# Substitutions in a minibinder against a YafQ family toxin

The target was a type II toxin-antitoxin system YafQ family toxin from Lactobacillaceae.

Target sequence: MRYQVKISKGFWESAKKLKQKYTNEEFSDIIEEIRESIILLANDGRLPEEYQDHILRRSPYLNHHEYHLYDDDVLVIYVRNENHLYLRFVEVTDHATLNKNSN

Starting binder: ERWLRLEARGVEIEFELEGMSPEDQVEMIVWFLAGPSNIEASIRVLESLLDSDGSSPEFRAVASRLLSLLRAARAQ

In silico complex, binder last:
């Protein structure tokens, strides 16, 4: 099943924040992996198992999909619309934001 | 809500442009359609964008400037 792709500005804005953590070369590699995963997902309707694509079960991203790339350091969040055959890419983040210490 | 609809490798891709600077718009489109490491593909994407009607003068100025830089880089 082929899907159309929607890239939100929030997706690009969040992806660009990775420049604060990664070198220009690493950032370029990350964007290449994101780009390839989007094309693969749009063409096949699903990703290979190594991406660990799964549905999120809690707010604020209830029923969004999340998958991993770049050795599990980078997370991509997207939404599926099966009625209109769209994939909308919402956000890029990393595991470092999940390890925030209140100290 | 303003979206730009383009095609890459047989996939229709819509980009949300509203509220983005022209520089970010051009960079995002080129990176997603051509990939950040492919100078030849980036040039082709930019040429196609500049051939189409309907883009703002600011967008076109940025795209044209980047195209010139990439052509110079390719010549080296």

All structures and effects described here came from computational prediction, not measurement.

## 1. Binder positions 13, 27, 35 and 36

The first mutant had alanine in place of Ile13, glutamine in place of Glu27 and Gly35, and valine in place of Pro36. On the target, Ile13 had touched Val5, Glu27 had met Trp12 and paired with Lys19, Gly35 had grazed Glu32 and Arg35, and Pro36 had covered Ser28, Ile31 and Glu32.

The predicted effect was positive, and this became the working design. Ala13 still reached target Val5, Gln35 lay against target Glu32, and Val36 kept target Ile31, although Gln27 lost the salt bridge. Binder Trp31 gained contact with target Ile34 and a hydrogen bond to the target's Ile31 backbone, so better seating of that ring may have contributed.

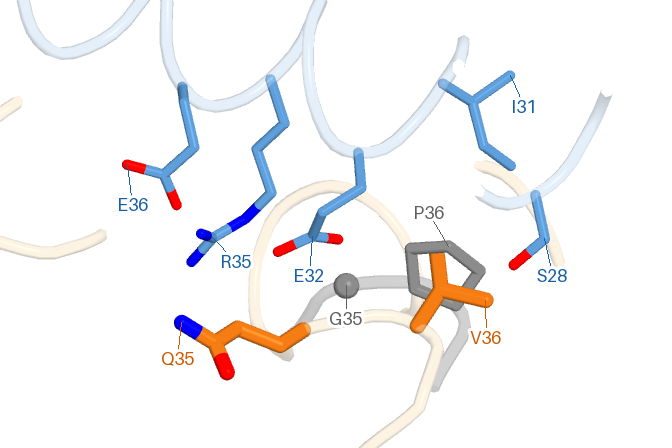
Valine in place of Pro36 and glutamine in place of Gly35 near target Ile31, Glu32 and Arg35, with old side chains gray, new ones orange and target residues blue. Only one of the repeated predictions is pictured each time, with dashes for its possible hydrogen bonds; a bond that most other predictions lack is treated as absent in the text.

## 2. Binder positions 14 and 32

Tyrosine went in place of both Glu14 and Phe32. Glu14, in the binder's second strand, had made backbone hydrogen bonds with target Val5 and Ile7 and a salt bridge with target Lys6. The backbone of helical Phe32 had bonded to target Arg35.

The pair was predicted to diminish binding sharply, and no reliable complex emerged. Losing the charge opposite Lys6 or accommodating a hydroxyl at 32 could each have been responsible.

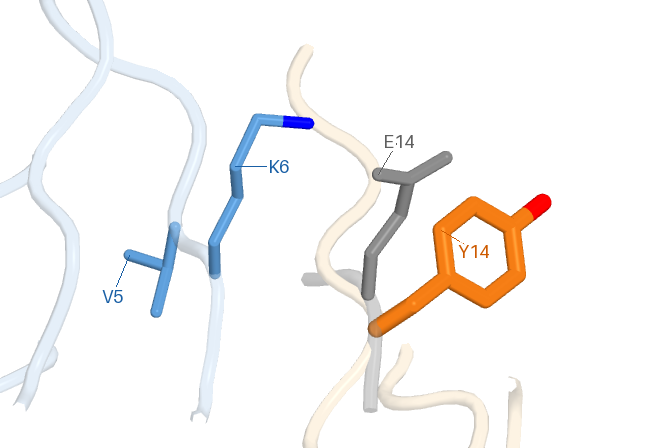
Tyrosine in place of Glu14, laid onto the earlier pose beside target Val5 and Lys6.

## 3. Binder positions 24 and 36

This mutant carried asparagine in place of Asp24 and leucine in place of Val36. Asp24 had rested against target Trp12 and Lys16, forming a salt bridge with the latter; Val36 had touched target Ile31.

These substitutions were expected to hurt and were dropped. Asn24 offered Lys16 only a neutral hydrogen bond, probably a poorer match for its charge, while the larger Leu36 found no additional partner.

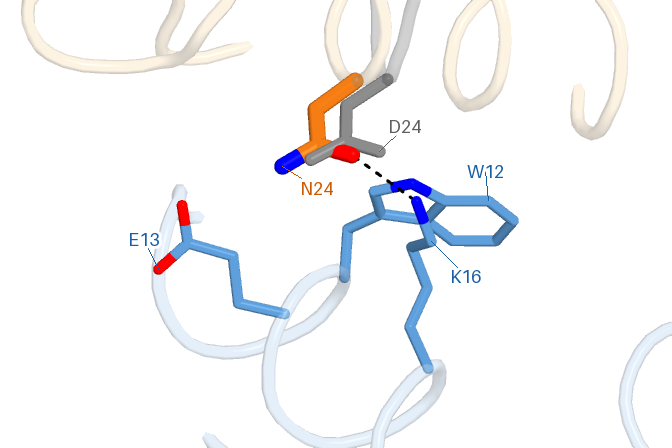
Asparagine in place of Asp24, with target Trp12, Glu13 and Lys16.

## 4. Binder positions 14 and 36

Next came aspartate in place of Glu14, the partner of target Lys6, and proline in place of Val36, the loop residue against target Ile31.

The combination was predicted to boost binding and became the working design. Asp14 preserved the salt bridge and strand pairing with a shorter side chain. The restored Pro36 reached target Ile31 and Glu32, and binder Ser37 gained a hydrogen bond to that glutamate. Proline may have stiffened the loop usefully, though neither substitution was tested alone.

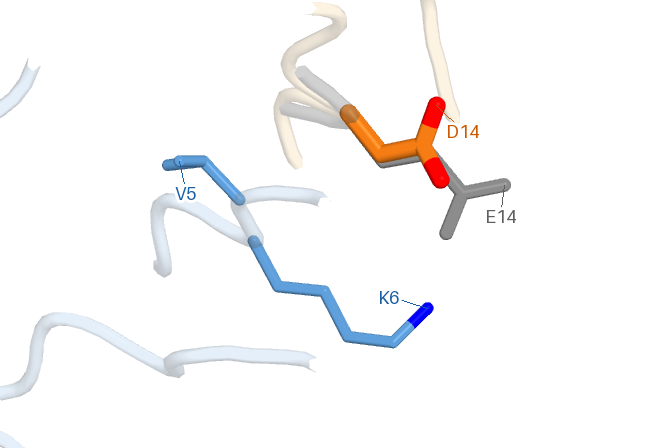
Aspartate in place of Glu14, beside target Val5 and Lys6.

## 5. Binder positions 11, 13, 27 and 35

Here phenylalanine stood in place of Val11 and Gln27, isoleucine in place of Ala13, and glycine in place of Gln35. On the target, Val11 had nestled among Val5, Ile39 and Ala42, Ala13 had touched Val5, Gln27 had grazed Trp12, and Gln35 had leaned on Arg35.

The predicted effect was strongly negative. Phe11 kept valine's partners and added target Met1, but binder Arg9 lost its salt bridge to target Glu36, and binder Trp31 lost target Ile38. Extra bulk on the strand may have disturbed the neighboring fit.

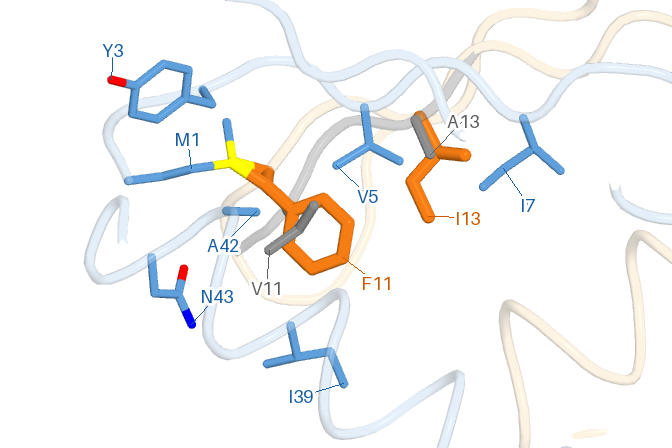
Phenylalanine in place of Val11 and isoleucine in place of Ala13, near target Met1, Val5, Ile39 and Ala42.

## 6. Binder positions 13, 15 and 27

The substitutions were glycine in place of Ala13, methionine in place of Phe15, and phenylalanine in place of Gln27. The old residues had contacted target Val5, Ile7 and, faintly, Trp12, respectively.

Predicted binding fell steeply, leaving no trustworthy pose. Glycine favors strands poorly and methionine is more flexible than an aromatic ring, so the pairing strand may have lost its shape.

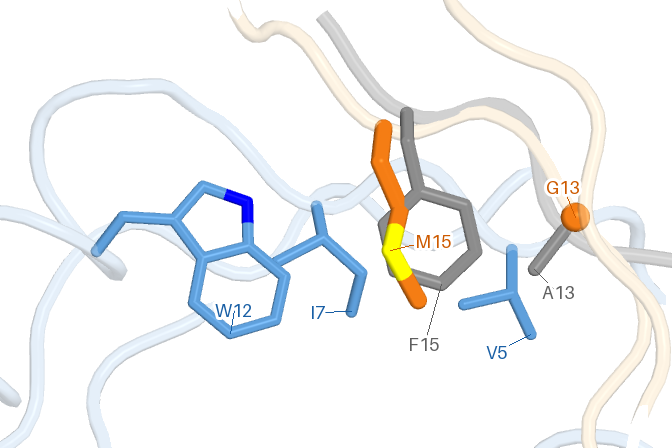
Methionine in place of Phe15 and glycine in place of Ala13, with target Val5, Ile7 and Trp12.

## 7. Binder positions 9, 13 and 37

This mutant had tryptophan in place of Arg9, proline in place of Ala13, and alanine in place of Ser37. Arg9 had paired with target Glu36 and touched target Ile39, despite the like charge of target Arg35 nearby. Ala13 had met target Val5, and Ser37 had bonded to target Glu32.

The set was expected to hurt badly, and the binder could not be placed with confidence. Two polar partners for target glutamates were removed, and a mid-strand proline, lacking an amide hydrogen, could have disrupted the sheet.

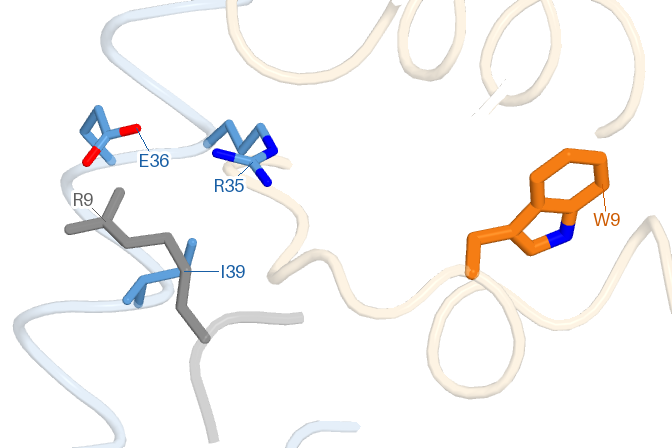
Tryptophan in place of Arg9, laid onto the earlier pose near target Arg35, Glu36 and Ile39.

## 8. Binder positions 12, 13, 14 and 32

Aspartate went in place of Glu12, lysine in place of Ala13, serine in place of Asp14, and leucine in place of Phe32. On the target, Glu12 had bonded to Gln4 and the Val5 backbone, Ala13 had touched Val5, Asp14 had held Val5, Lys6 and Ile7, and Phe32 had bonded to Arg35.

The predicted effect was heavily negative, and the binder shifted. Leu32 kept its backbone bond and reached target Ile38, but positions 12 to 14 retained only glancing contacts at best. Their lost strand pairing was the likeliest cause.

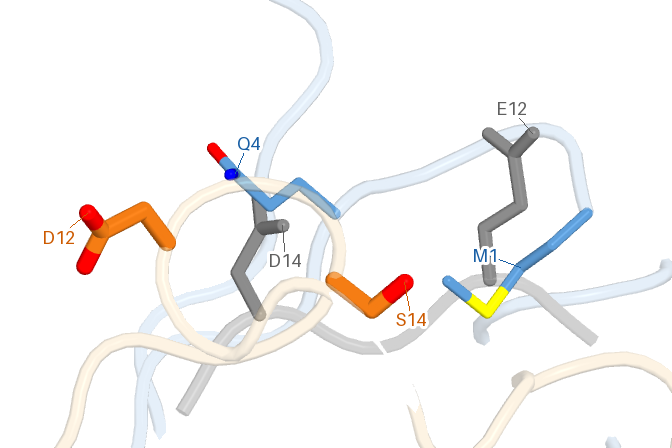
Serine in place of Asp14 and aspartate in place of Glu12 near target Met1 and Gln4, with the old binder laid onto the new pose.

## 9. Binder positions 5, 11 and 12

This mutant combined glutamine in place of Arg5, histidine in place of Val11, and leucine in place of Glu12. Arg5 had brushed target Gln4, Val11 had occupied the target's Val5, Ile39 and Ala42 patch, and Glu12 had bonded to target Gln4 and Val5.

Together they were predicted to diminish binding greatly. The pose moved, His11 touched only target Met1, and Gln5 and Leu12 had no lasting partners. A polar imidazole probably suited that hydrophobic patch poorly.

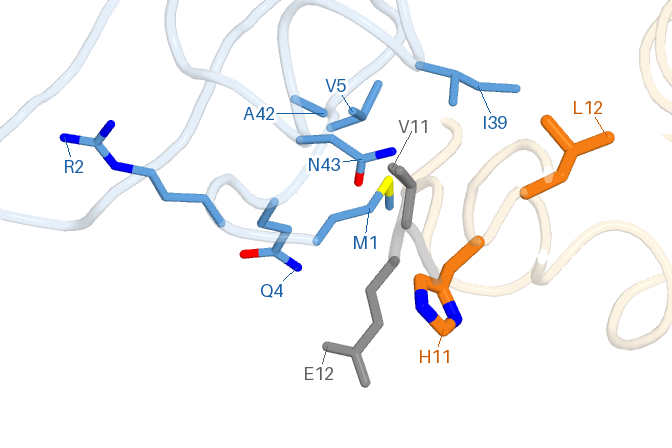
Histidine in place of Val11 and leucine in place of Glu12, with target Met1, Gln4, Val5, Ile39 and Ala42.

## 10. Binder positions 5, 33 and 37

Tyrosine was put in place of Arg5, glutamate in place of Leu33, and asparagine in place of Ser37. The first two residues had only skimmed target Gln4 and Arg35, respectively, while Ser37 had bonded to target Glu32.

A large loss of binding was predicted. Tyr5 and Glu33 remained peripheral, Asn37 switched to target Ser28, and binder Arg9 and Trp31 lost target Ile39 and Ile38, respectively. These modest changes did not readily explain so large a drop.

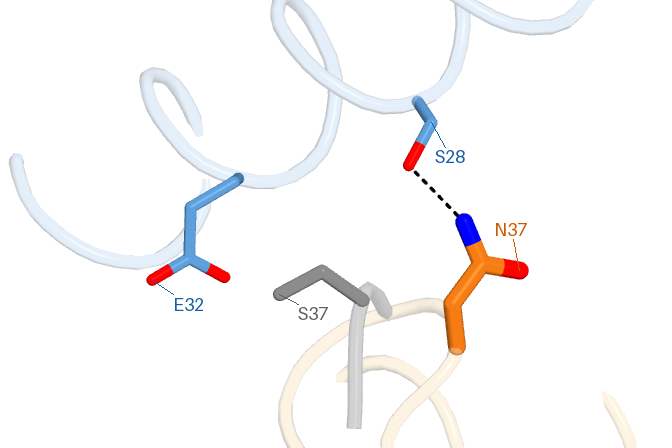
Asparagine in place of Ser37, with target Ser28 and Glu32.

## 11. Binder positions 12, 15, 16 and 33

Here tyrosine stood in place of Glu12 and Phe15, aspartate in place of Glu16, and valine in place of Leu33. On the target, Glu12 had bonded to Gln4 and Val5, Phe15 had covered Ile7, Glu16 had paired with Ile7 and touched Ser8, and Leu33 had grazed Arg35.

The mutant was expected to hurt considerably. Tyr15 and Asp16 kept those contacts, and Val33 gained a backbone bond to Arg35. However, Tyr12 lost its hydrogen bonds, as did binder Trp31 with target Ile31 and Arg35, suggesting that both strand and helix had loosened.

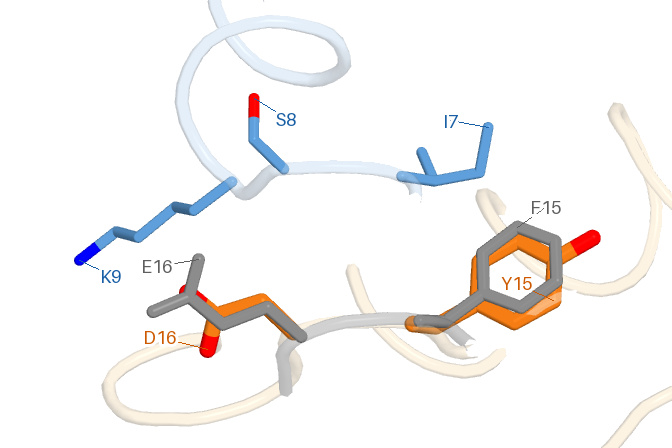
Aspartate in place of Glu16 and tyrosine in place of Phe15, beside target Ile7, Ser8 and Lys9.

## 12. Binder positions 13, 27 and 36

The substitutions were glycine in place of Ala13, asparagine in place of Gln27, and arginine in place of Pro36. On the target, Ala13 had met Val5, Gln27 had brushed Trp12, and Pro36 had lain over Ile31 and Glu32.

The predicted effect was severely negative, with no dependable binding arrangement. Glycine may have weakened the strand, and arginine both removed the loop's rigid ring and brought positive charge near target Arg35.

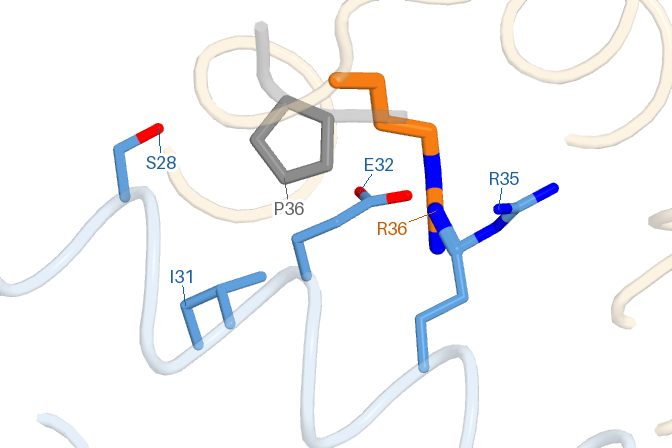
Arginine in place of Pro36, with target Ser28, Ile31, Glu32 and Arg35.

## 13. Binder positions 13, 27, 32 and 35

This mutant had isoleucine in place of Ala13, glutamate in place of Gln27, glutamine in place of Phe32, and glycine in place of Gln35. The first two had contacted target Val5 and, lightly, Trp12; the other two had engaged target Arg35.

It was predicted to diminish binding substantially. Glu27 paired with target Lys16 and Gln32 bonded to target Trp12, but binder Asp24 no longer rested against either, and binder Trp31 lost its bond to target Ile31. The new polar contacts apparently could not compensate for a less well seated helix.

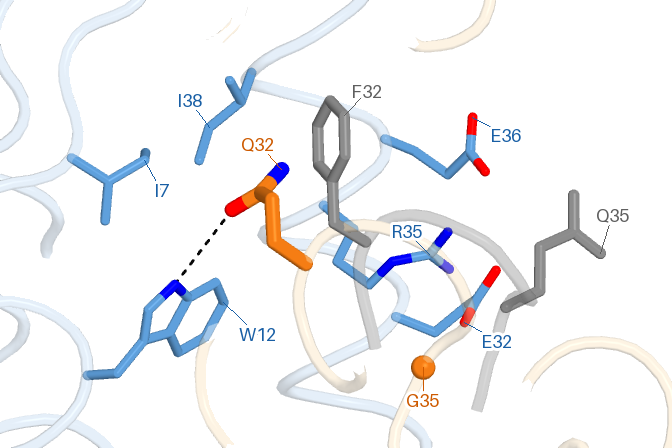
Glutamine in place of Phe32 and glycine in place of Gln35, near target Ile7, Trp12, Arg35 and Ile38.

## 14. Binder positions 12, 28 and 35

Threonine went in place of Glu12, glutamine in place of Met28, and glycine in place of Gln35. On the target, Glu12 had bonded to Gln4 and Val5, Met28 had touched Trp12, and Gln35 had leaned on Arg35.

These substitutions were expected to help, and the mutant became the working design. Thr12 gave up Gln4 but kept the backbone pairing, Gln28 stayed against Trp12, and Gly35 only grazed Arg35. Binder Trp31 regained target Ile34. Threonine's preference for strands may have contributed, although it was not isolated.

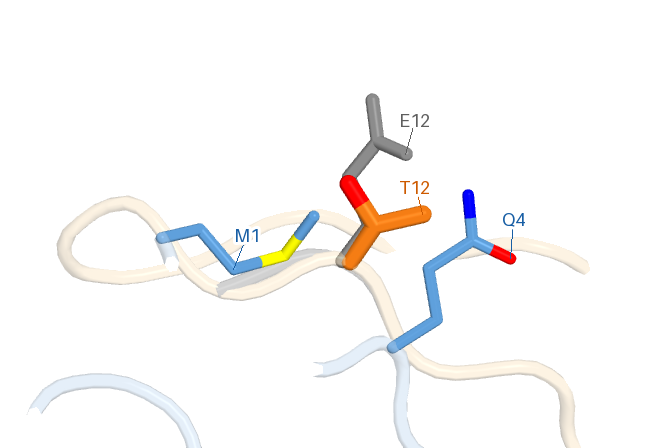
Threonine in place of Glu12, near target Met1 and Gln4.

## 15. Binder positions 27 and 32

Next were leucine in place of Gln27, which now lay against target Trp12, and aspartate in place of Phe32, whose backbone bonded to target Arg35.

The predicted effect was strongly negative, and no credible complex formed. Every mutant altering Phe32 had fared poorly, hinting that its ring supported the fold or nearby packing, but each carried other substitutions too.

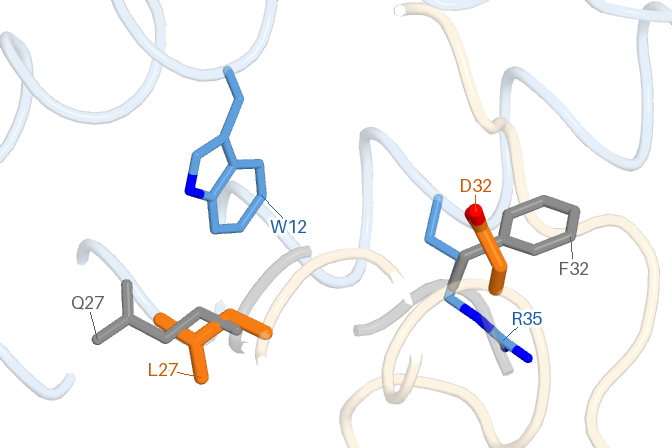
Aspartate in place of Phe32 and leucine in place of Gln27, laid onto the earlier pose near target Trp12 and Arg35.

## 16. Binder positions 11 and 12

This mutant carried isoleucine in place of Val11 and serine in place of Thr12. Val11 had contacted target Val5, Ile39 and Ala42, and Thr12 had paired with the Val5 backbone.

Though conservative, the pair was expected to hurt greatly. Ser12 kept the pairing and added bonds to target Gln4, but Ile11 retained only Ile39, and binder Asp24 and Gln27 slipped off target Trp12. The patch may have had little room for anything larger than valine.

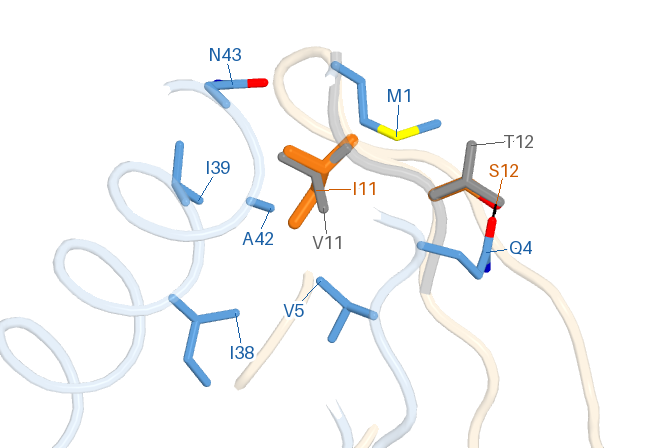
Isoleucine in place of Val11 and serine in place of Thr12, with target Gln4, Val5, Ile39 and Ala42.

## 17. Binder positions 14 and 24

Tryptophan went in place of Asp14 and tyrosine in place of Asp24. These aspartates had formed salt bridges with target Lys6 and Lys16, respectively, and Asp24 had also touched target Trp12.

Predicted binding dropped sharply. Trp14 preserved the strand pairing and bonded to target Gln4, while Tyr24 lay against Lys16. Both salt bridges were gone, however, which suggested that these lysines preferred acidic partners to aromatic bulk.

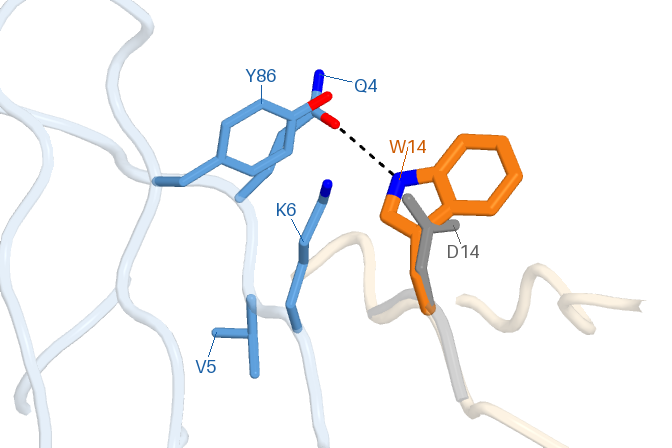
Tryptophan in place of Asp14, with target Gln4, Val5, Lys6 and Tyr86.

## 18. Binder positions 12 and 13

Glutamate returned in place of Thr12, and isoleucine in place of Ala13. Both outgoing residues had engaged target Val5, the threonine through its backbone.

The reversions were predicted to diminish binding markedly. Glu12 recovered its bond to target Gln4 and Ile13 still touched Val5, but binder Trp31 lost target Ile34 and its bond to target Ile31. As a possible mirror of the first mutant, bulk at 13 may have unsettled the helix.

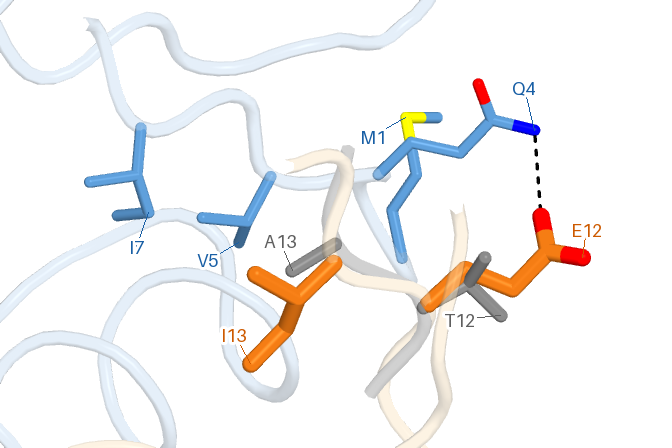
Glutamate in place of Thr12 and isoleucine in place of Ala13, near target Gln4, Val5 and Ile7.

## What the predictions favored

The best design was mutant 14, with a confidently modelled interface and much better predicted binding than the start. It retained Thr12, Ala13, Asp14, Gln27 and Gln28 as its differences from that sequence.

Final binder: ERWLRLEARGVTADFELEGMSPEDQVQQIVWFLAGPSNIEASIRVLESLLDSDGSSPEFRAVASRLLSLLRAARAQ

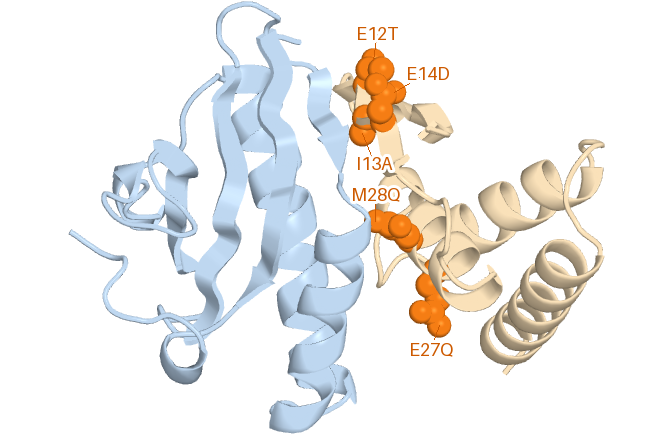
The final complex, with the target pale blue, the binder pale orange and side chains that differ from the start as orange spheres.

Because substitutions always came in groups, individual preferences remained inferences. The predictions favored a binder strand paired with target Val5 and Ile7, carrying compact valine at 11, strand-forming threonine at 12, small alanine at 13 and phenylalanine at 15. On the binder's helix, they favored Trp31 against target Trp12, Ile31, Ile34, Arg35 and Ile38, with Phe32 retained and glutamines at 27 and 28 flanking the target's tryptophan.

Around this center, the favored design set acids at 14 and 24 opposite target Lys6 and Lys16, Arg9 opposite target Glu36, and a Pro36 and Ser37 turn beside target Ile31 and Glu32. The predictions argued against enlarging position 11 or 13, putting glycine or proline in the pairing strand, removing those acids, or gaining peripheral contacts at the expense of binder Trp31's fit.